The surface that the binder covers on this BLUF domain-containing protein from Novosphingobium is made of helices and their neighboring loops, where arginines and acidic side chains lie among nonpolar groups. The binder is a 63-residue minibinder with three helices. All structures and binding effects described here are computed predictions, not experimental findings.

Target sequence: MTGDIRITPLSRLLYVSRCTLEETGAARDYLVAELTERSARRNAAVQLTGTLLCVGDAFIQVLEGPPAAIERTFEAICCDFRHEDVKLIDLVPVRERIFPEWSMVRIGADAEASVALEGDLEDIRFLVGINAREAISQMRRLLDSQRPTAEAA

Starting binder sequence: SSKEKKIKNKKNFMEKMGIKGKAYKFLEKHEKKLKDLSEEEFKRVLYEFSLEMEKEFDKEFGI

The predicted pose of the binder on its target:
Amino acid sequence: MTGDIRITPLSRLLYVSRCTLEETGAARDYLVAELTERSARRNAAVQLTGTLLCVGDAFIQVLEGPPAAIERTFEAICCDFRHEDVKLIDLVPVRERIFPEWSMVRIGADAEASVALEGDLEDIRFLVGINAREAISQMRRLLDSQRPTAEAA
Amino acid sequence: SSKEKKIKNKKNFMEKMGIKGKAYKFLEKHEKKLKDLSEEEFKRVLYEFSLEMEKEFDKEFGI
Repeated sequence: MTGDIRITPLSRLLYVSRCTLEETGAARDYLVAELTERSARRNAAVQLTGTLLCVGDAFIQVLEGPPAAIERTFEAICCDFRHEDVKLIDLVPVRERIFPEWSMVRIGADAEASVALEGDLEDIRFLVGINAREAISQMRRLLDSQRPTAEAA
Repeated sequence: SSKEKKIKNKKNFMEKMGIKGKAYKFLEKHEKKLKDLSEEEFKRVLYEFSLEMEKEFDKEFGI
């Protein structure tokens, strides 16, 4: 028997907070992109992956990875004044990542895609308070659907 | 006031989470001054403090 089979502890965190950005349109997109980039760098250093979105007045973020790194990152988020009304929605052990491709990716990063996704993002915002698994599943579906595939309106 | 409510809510939240570090102490020490700021200055001061805390946290991770 080899020791190649390893169970590396993984957890997934879903939280929501109130977005305090008052900018709209392109200015808001720029600020969220900057946040996404900073989060990606930090996450890469500690083996976290995930996705985020900003819809209406909500920041919604998923983080996956080692439980200790998630806990330390969430502590920092809780102390961050840029996040108001932080609410932990779900923190569970998992066997595999849903978003392994990205240290952090924003859903709806392109302005044109953001318009097309507006209703879907609002649906996710609603689901976060009701069914975390379904909200995360919809986030994955939206990321998959943002590939360059034209669809008739 | 909106500022007073935000400070109180954030302090209470951090207490419930058992987190009484630099951010909590910052609010305690400067609560009166923060309440006297304009809304724009209040937001800027908190934003800047949060950026500094993020830098300190990143150093802990070796970034």

Each design is compared with the template, the best design up to that point, which is initially the starting binder.

With Y47F, the binder is predicted to hold the target far more tightly. Tyr47, in the binder's third helix, rests against the target's Arg82, and phenylalanine keeps that contact. The change removes only a hydroxyl, which has no hydrogen bond to the target and may be costly to shield from water, though the contacts do not explain so large a gain. This design becomes the template.

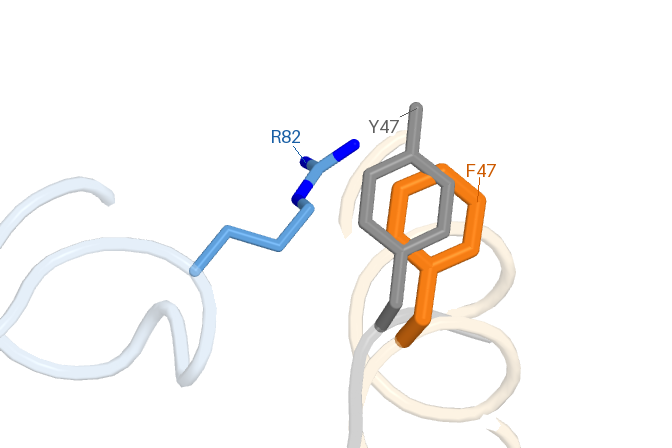
Y47F beside the target's Arg82, with the old side chain in gray, the new one in orange and target residues in blue. Throughout, dashed lines are the polar contacts of just the one model drawn; only those that persist from model to model count as bonds in the text.

Carrying K10R, the binder is expected to bind worse than the template. Lys10, in its first helix, donates hydrogen bonds to the target's backbone at Cys78, Asp80 and His83 and lies against Cys79 and Phe81. Arginine bonds to the backbone of Phe81 and His83 and pairs with the target's Glu84, while the binder's Lys6 loses its own salt bridge to that glutamate. A compact ammonium group seems to fit this cluster of carbonyls better than a flat guanidinium.

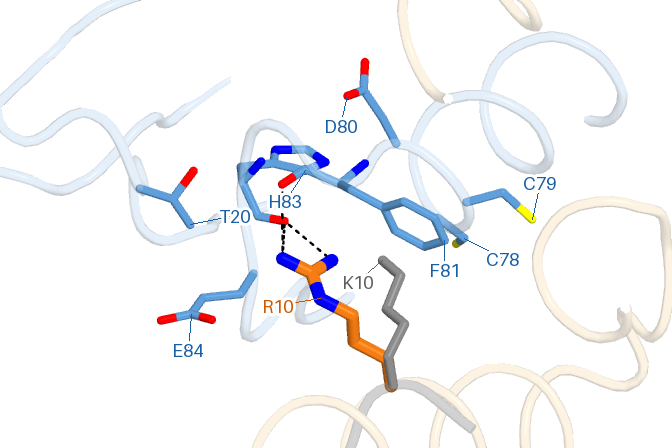
K10R with the target's Thr20 and Cys78 through Glu84.

The model suggests that F49N+I63E leaves affinity far lower than before. In the template, Phe49 of the third helix touches the target's Phe81, and the terminal Ile63 touches the target's Arg42. Both nonpolar side chains become polar, and no reliable binding arrangement emerges. Either change, or both, could be responsible.

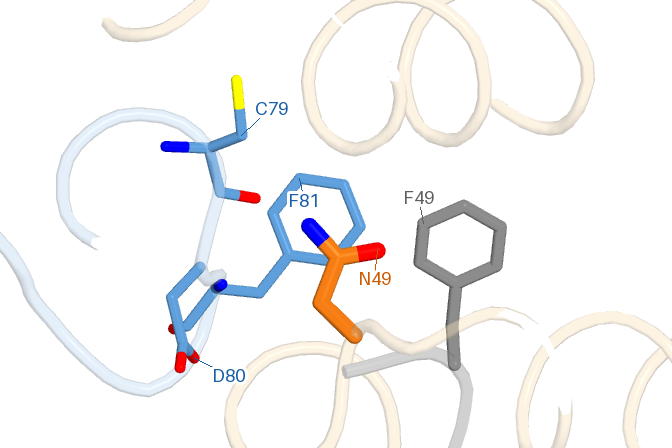
F49N near the target's Cys79, Asp80 and Phe81, with the variant laid onto the earlier design's pose.

As for E60R, the predicted binding is much looser. Glu60, late in the binder's third helix, forms a salt bridge with the target's Arg72. The variant cannot be placed on the target with confidence, plausibly because reversing the charge turns that attraction into repulsion.

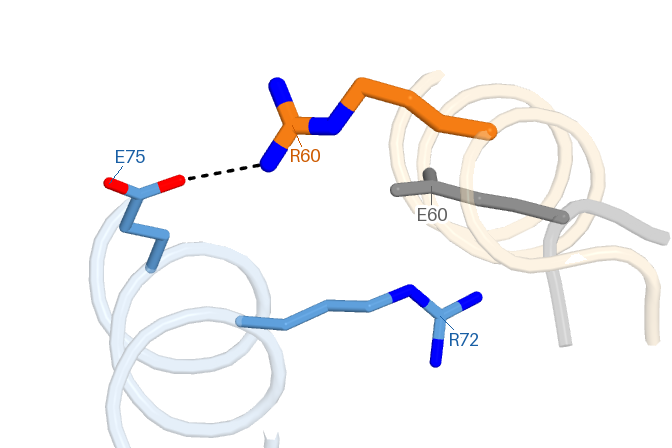
E60R with the target's Arg72 and Glu75.

Carrying K10Y, the binder is computed to bind far worse than the template. Tyrosine offers a bulky ring and a neutral hydroxyl where lysine reaches the target's backbone carbonyls with a charged, flexible tip. The binding geometry becomes uncertain. Together with the arginine result, this suggests that the site selects for both shape and hydrogen-bonding capacity.

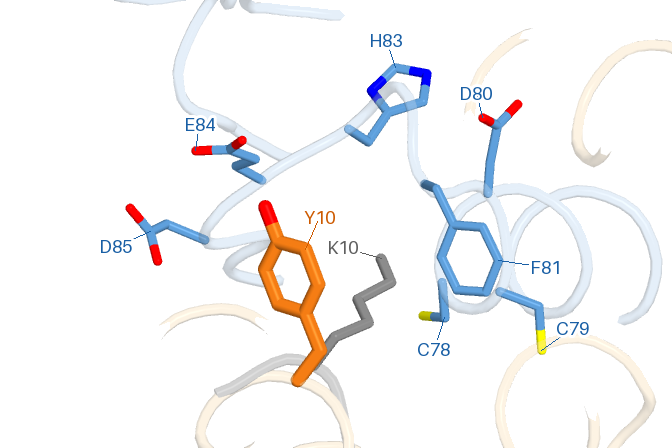
K10Y near the target's Cys78 through Phe81 and His83 through Asp85, with the variant laid onto the earlier design's pose.

The model suggests that L46F lowers affinity sharply. Leu46, in the third helix, is one of the binder's nonpolar side chains surrounding the target's Phe81. Phenylalanine is also nonpolar, but larger and more rigid, and it may crowd the space that the target's ring needs. No dependable pose is available to check this.

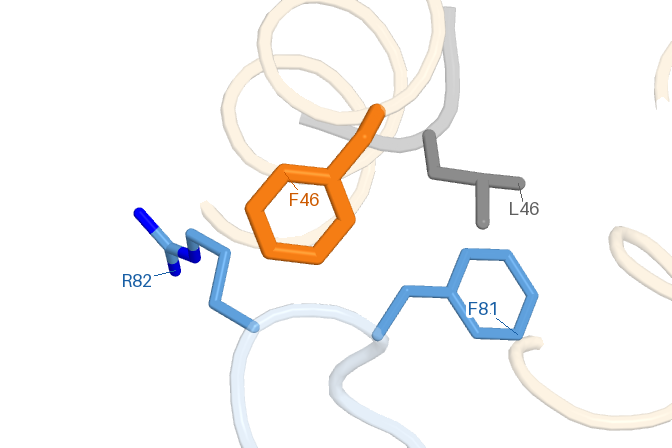
L46F near the target's Phe81 and Arg82, with the variant laid onto the earlier design's pose.

With M14I+F61K, the binder is predicted to hold the target far more loosely. Met14, in its first helix, contacts the target's Cys79, and Phe61, in its third, lies against the target's Arg42, Val46 and Arg72. Isoleucine introduces branching next to the backbone, and lysine brings a positive charge toward arginines. Both are plausible liabilities, but they arrive together and the complex is too uncertain to interpret.

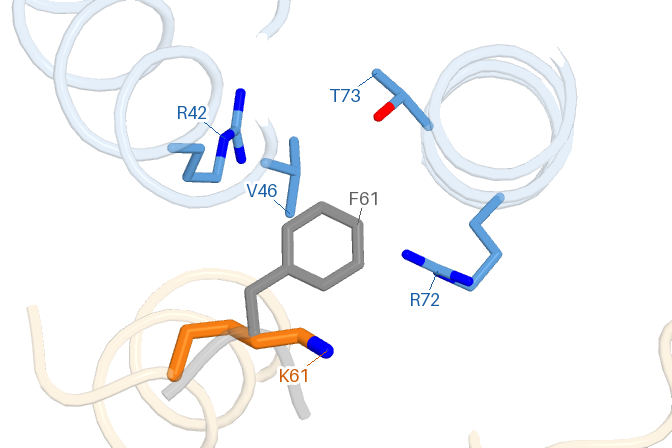
F61K with the target's Arg42, Val46, Arg72 and Thr73.

Carrying K6Y, the binder is expected to bind far worse than the template. Lys6, in the first helix, forms a salt bridge with the target's Glu84. Tyrosine still touches Glu84, and it reaches the target's Phe81 and hydrogen-bonds to its backbone. These additions apparently do not make up for the lost charge pairing.

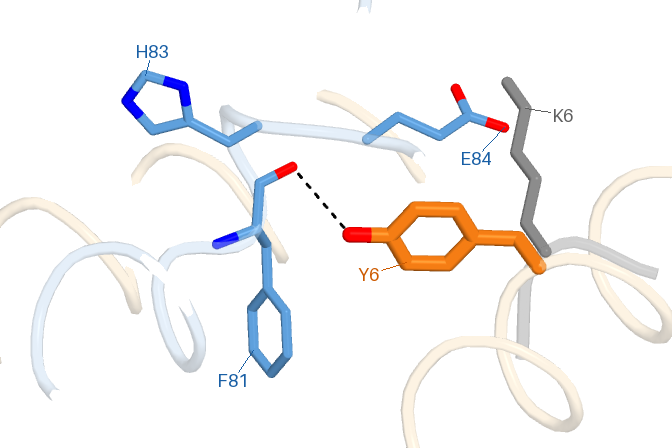
K6Y with the target's Phe81, His83 and Glu84.

The model suggests that F61Q leaves affinity lower than before. Where the binder's phenylalanine meets the target's Arg42, Val46 and Arg72, glutamine only grazes the last two. The binder's nearby Phe57 also loses touch with the target's Thr73. A polar amide may be a poor partner for a patch formed by valine and the hydrocarbon stems of arginines.

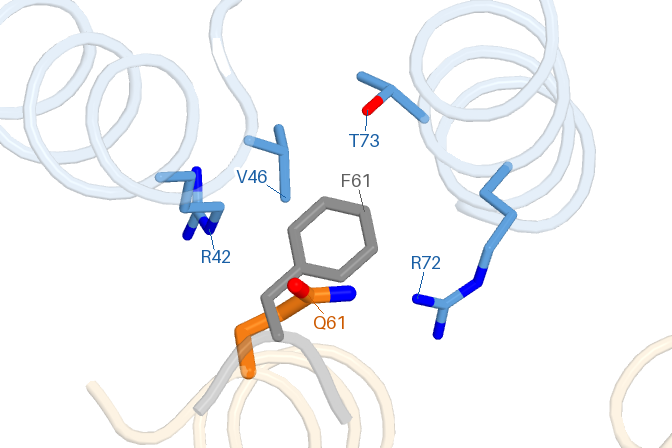
F61Q with the target's Arg42, Val46, Arg72 and Thr73.

As for F49Q, the predicted binding is looser. Glutamine still reaches the target's Phe81, and the binder's Met53 gains contact with that ring, while its Phe61 loses contact with the target's Arg72. Touching Phe81 is therefore not sufficient at position 49. An aromatic face probably complements the ring better than an amide does.

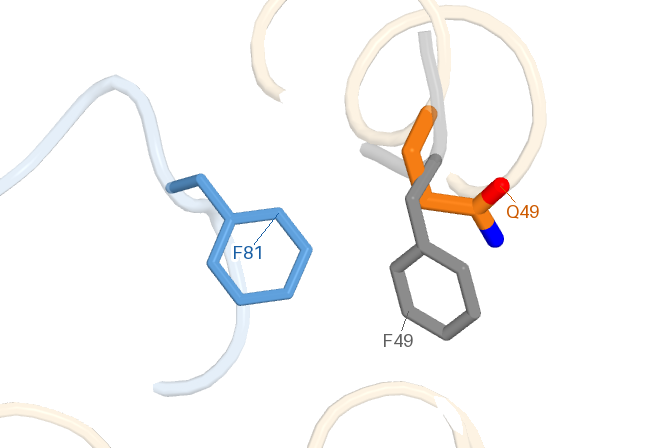
F49Q with the target's Phe81.

Carrying F61L, the binder is computed to bind better than the template. Leucine stays against the target's Arg42 but gives up Val46 and Arg72, and the binder's Asp58 now also lies against Arg42. Since leucine and glutamine both shed contacts, their opposite outcomes may reflect polarity: a nonpolar side chain seems to suit position 61, and it need not be large. This design becomes the template.

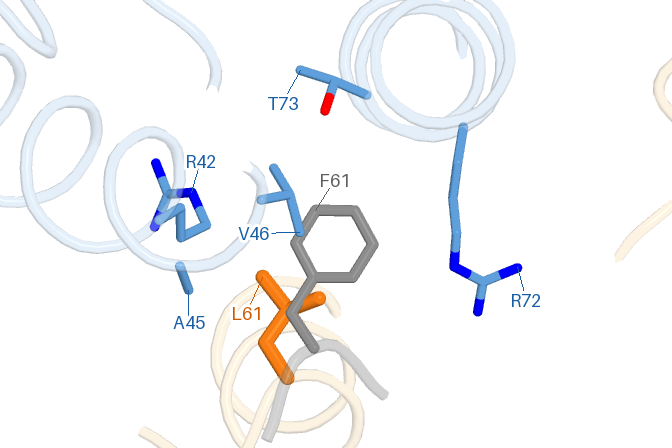
F61L with the target's Arg42, Ala45, Val46, Arg72 and Thr73.

The model suggests that F13V leaves affinity much lower. Phe13, in the binder's first helix, covers the target's Cys78 and Val86. Valine touches both and also the target's Phe74, but the binder shifts. Its Asn9 gains contacts with the target's Asp85 and Val86, while its Met14 and Ala23 leave the target's Cys79. The large ring may act as a spacer that keeps the neighboring residues in register.

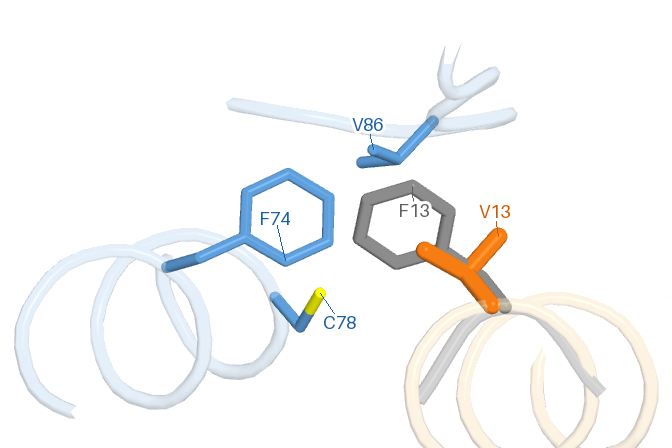
F13V with the target's Phe74, Cys78 and Val86, with the old binder laid onto the new pose.

With F47W+L51A, the binder is predicted to hold the target more tightly. Tryptophan keeps the contact with the target's Arg82 and extends to its Leu21. One helical turn away, position 51 only brushes Arg82, whether it is leucine or alanine. The broader ring is an appealing explanation, but alanine may make room for it or help independently, so the gain belongs to the pair. Both changes enter the template.

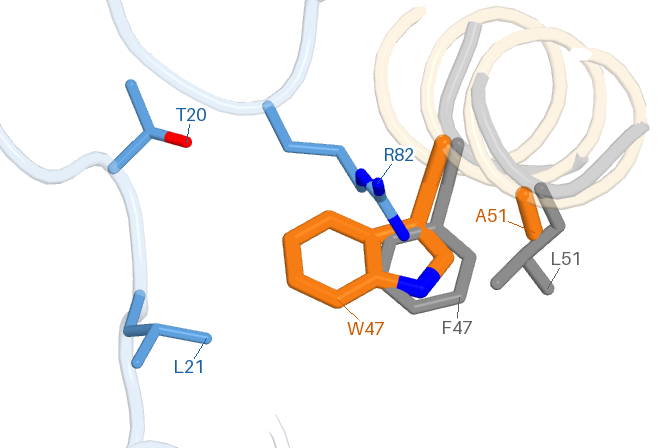
F47W+L51A with the target's Thr20, Leu21 and Arg82.

Carrying F49L, the binder is expected to bind far worse than the template. Leucine makes no lasting contact with the target, and the binder's Ala23 and Phe26, in the second helix, also lose the target's Phe81. Small gains elsewhere, such as the binder's Met53 meeting the target's Cys79, do not compensate. Phe49 appears to support the whole pocket around Phe81 in a way that nonpolar character alone cannot.

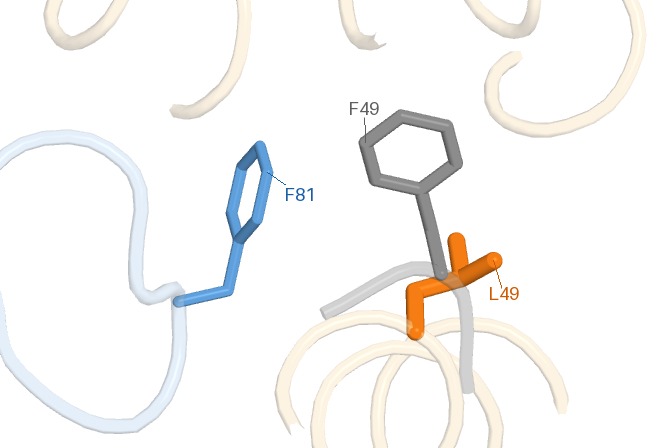
F49L with the target's Phe81.

The model suggests that I63L leaves affinity about where it was. At the binder's C-terminus, isoleucine lies against the target's Arg41 and Arg42, and leucine keeps these while adding Ala45. This end of the chain seems to accept either shape, and the template retains isoleucine.

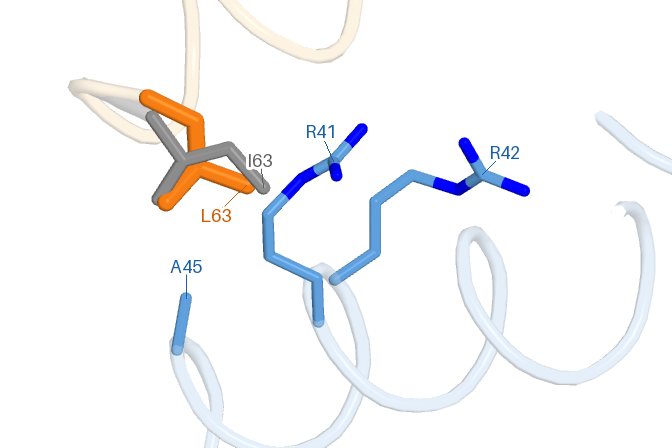
I63L with the target's Arg41, Arg42 and Ala45.

As for E54V, the predicted binding is far looser. Glu54, in the binder's third helix, forms salt bridges with the target's Arg38, Arg42 and Arg82. Valine is short and uncharged and merely skims Arg42, Asp80 and Arg82. The binder's Lys6 also loses its bridge to the target's Glu84. Leaving the arginine cluster without its central negative partner is the likely cost.

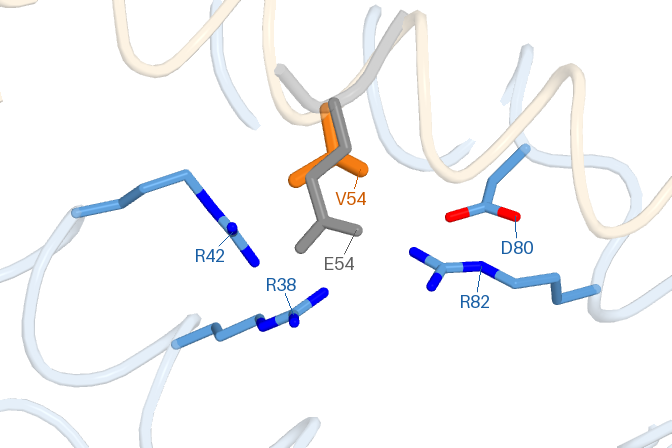
E54V with the target's Arg38, Arg42, Asp80 and Arg82.

Carrying S50H, the binder is computed to bind far worse than the template. Ser50, in the third helix, hydrogen-bonds to the target's Asp80 and to the backbone of its Phe81. Histidine replaces these bonds with one to the target's Arg82. The binder also loses contacts made by Lys6, Lys10 and Ala23, which suggests that the ring is too bulky where a small hydroxyl lets the chains approach closely.

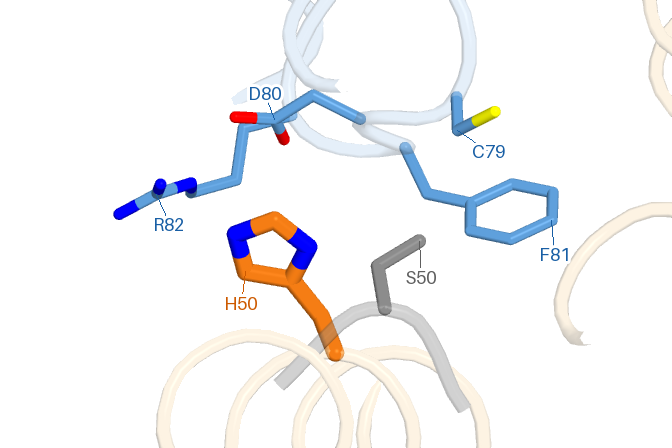
S50H with the target's Cys79, Asp80, Phe81 and Arg82.

The model suggests that F49L+E54Q leaves affinity far lower than before. The binder gives up both the aromatic ring beside the target's Phe81 and the negative charge facing its Arg38, Arg42 and Arg82, and no trustworthy pose results. Because F49L alone already brings a large predicted loss, this design cannot show whether glutamine is tolerated at position 54.

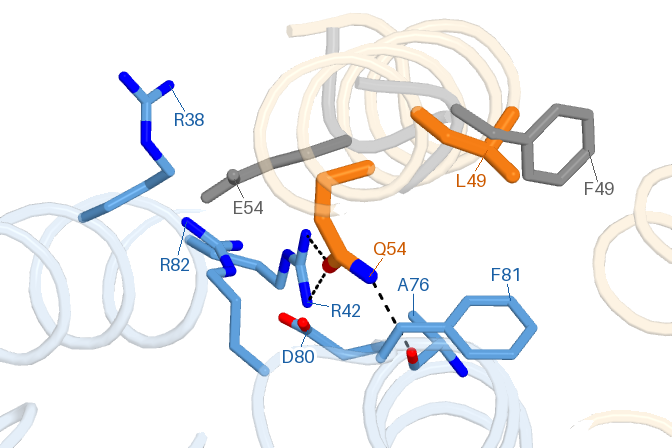
F49L+E54Q with the target's Arg38, Arg42, Ala76, Asp80, Phe81 and Arg82.

With M14V, the binder is predicted to hold the target much more loosely. Valine keeps methionine's contact with the target's Cys79 and adds Cys78. The binder's Ile7 now reaches the target's Phe81, but its Ala23 and Phe26 lose that ring. The shorter, branched side chain may alter how the first two helices sit around it. That reading also fits the earlier design containing M14I, although isoleucine is never tested alone.

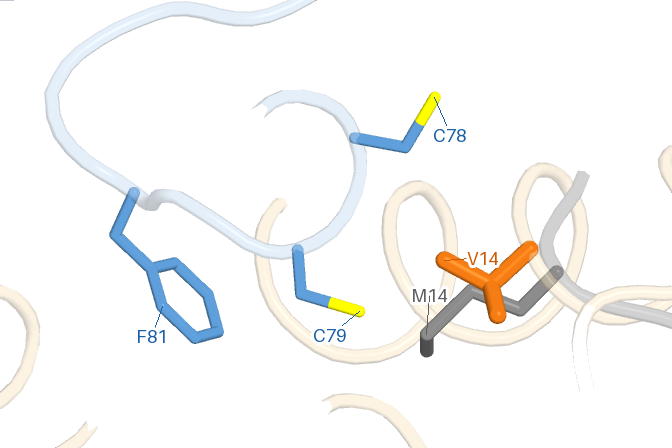
M14V with the target's Cys78, Cys79 and Phe81.

The best design overall carries Y47W+L51A+F61L relative to the start, with position 47 reached by way of phenylalanine. It is predicted to bind far better than the starting binder, and its interface is modelled with confidence.

Final binder sequence: SSKEKKIKNKKNFMEKMGIKGKAYKFLEKHEKKLKDLSEEEFKRVLWEFSAEMEKEFDKELGI

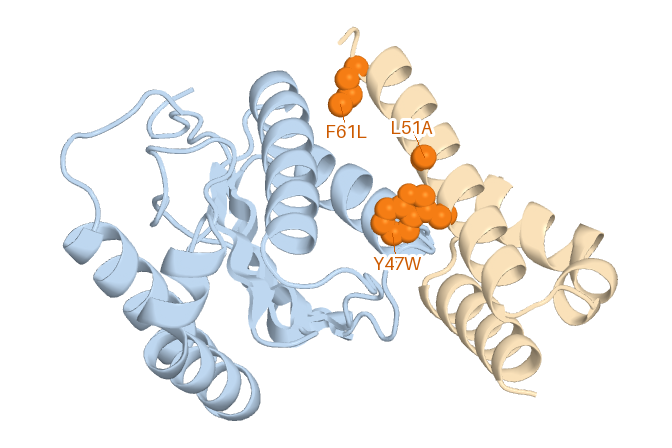
The whole final complex, with the target in pale blue, the binder in pale orange and the side chains that differ from the start as orange spheres.

The predictions favor a binder that encloses the target's Phe81 in a closely fitted nonpolar pocket, formed here by Ala23, Phe26, Leu27, Leu46 and Phe49. Position 49 does best as phenylalanine, and position 46 as leucine rather than a ring. Beside the pocket, the binder's Phe13 and Met14 cover the target's Cys78, Val86 and Cys79, while Lys10 and the small Ser50 supply hydrogen bonds to the target's 78–81 segment.

Around this core, the predictions favor complementary charges on the binder: lysine at 6 for the target's Glu84, glutamate at 54 for its Arg38, Arg42 and Arg82, and glutamate at 60 for its Arg72. They also favor tryptophan at 47 together with alanine at 51 near the target's Leu21 and Arg82, and leucine at 61 against its Arg42, with either isoleucine or leucine at 63. They disfavor removing or reversing those charges, adding bulk at 10, 46 or 50, shrinking 13 or 14 to valine, and placing polar side chains at 49 or 61.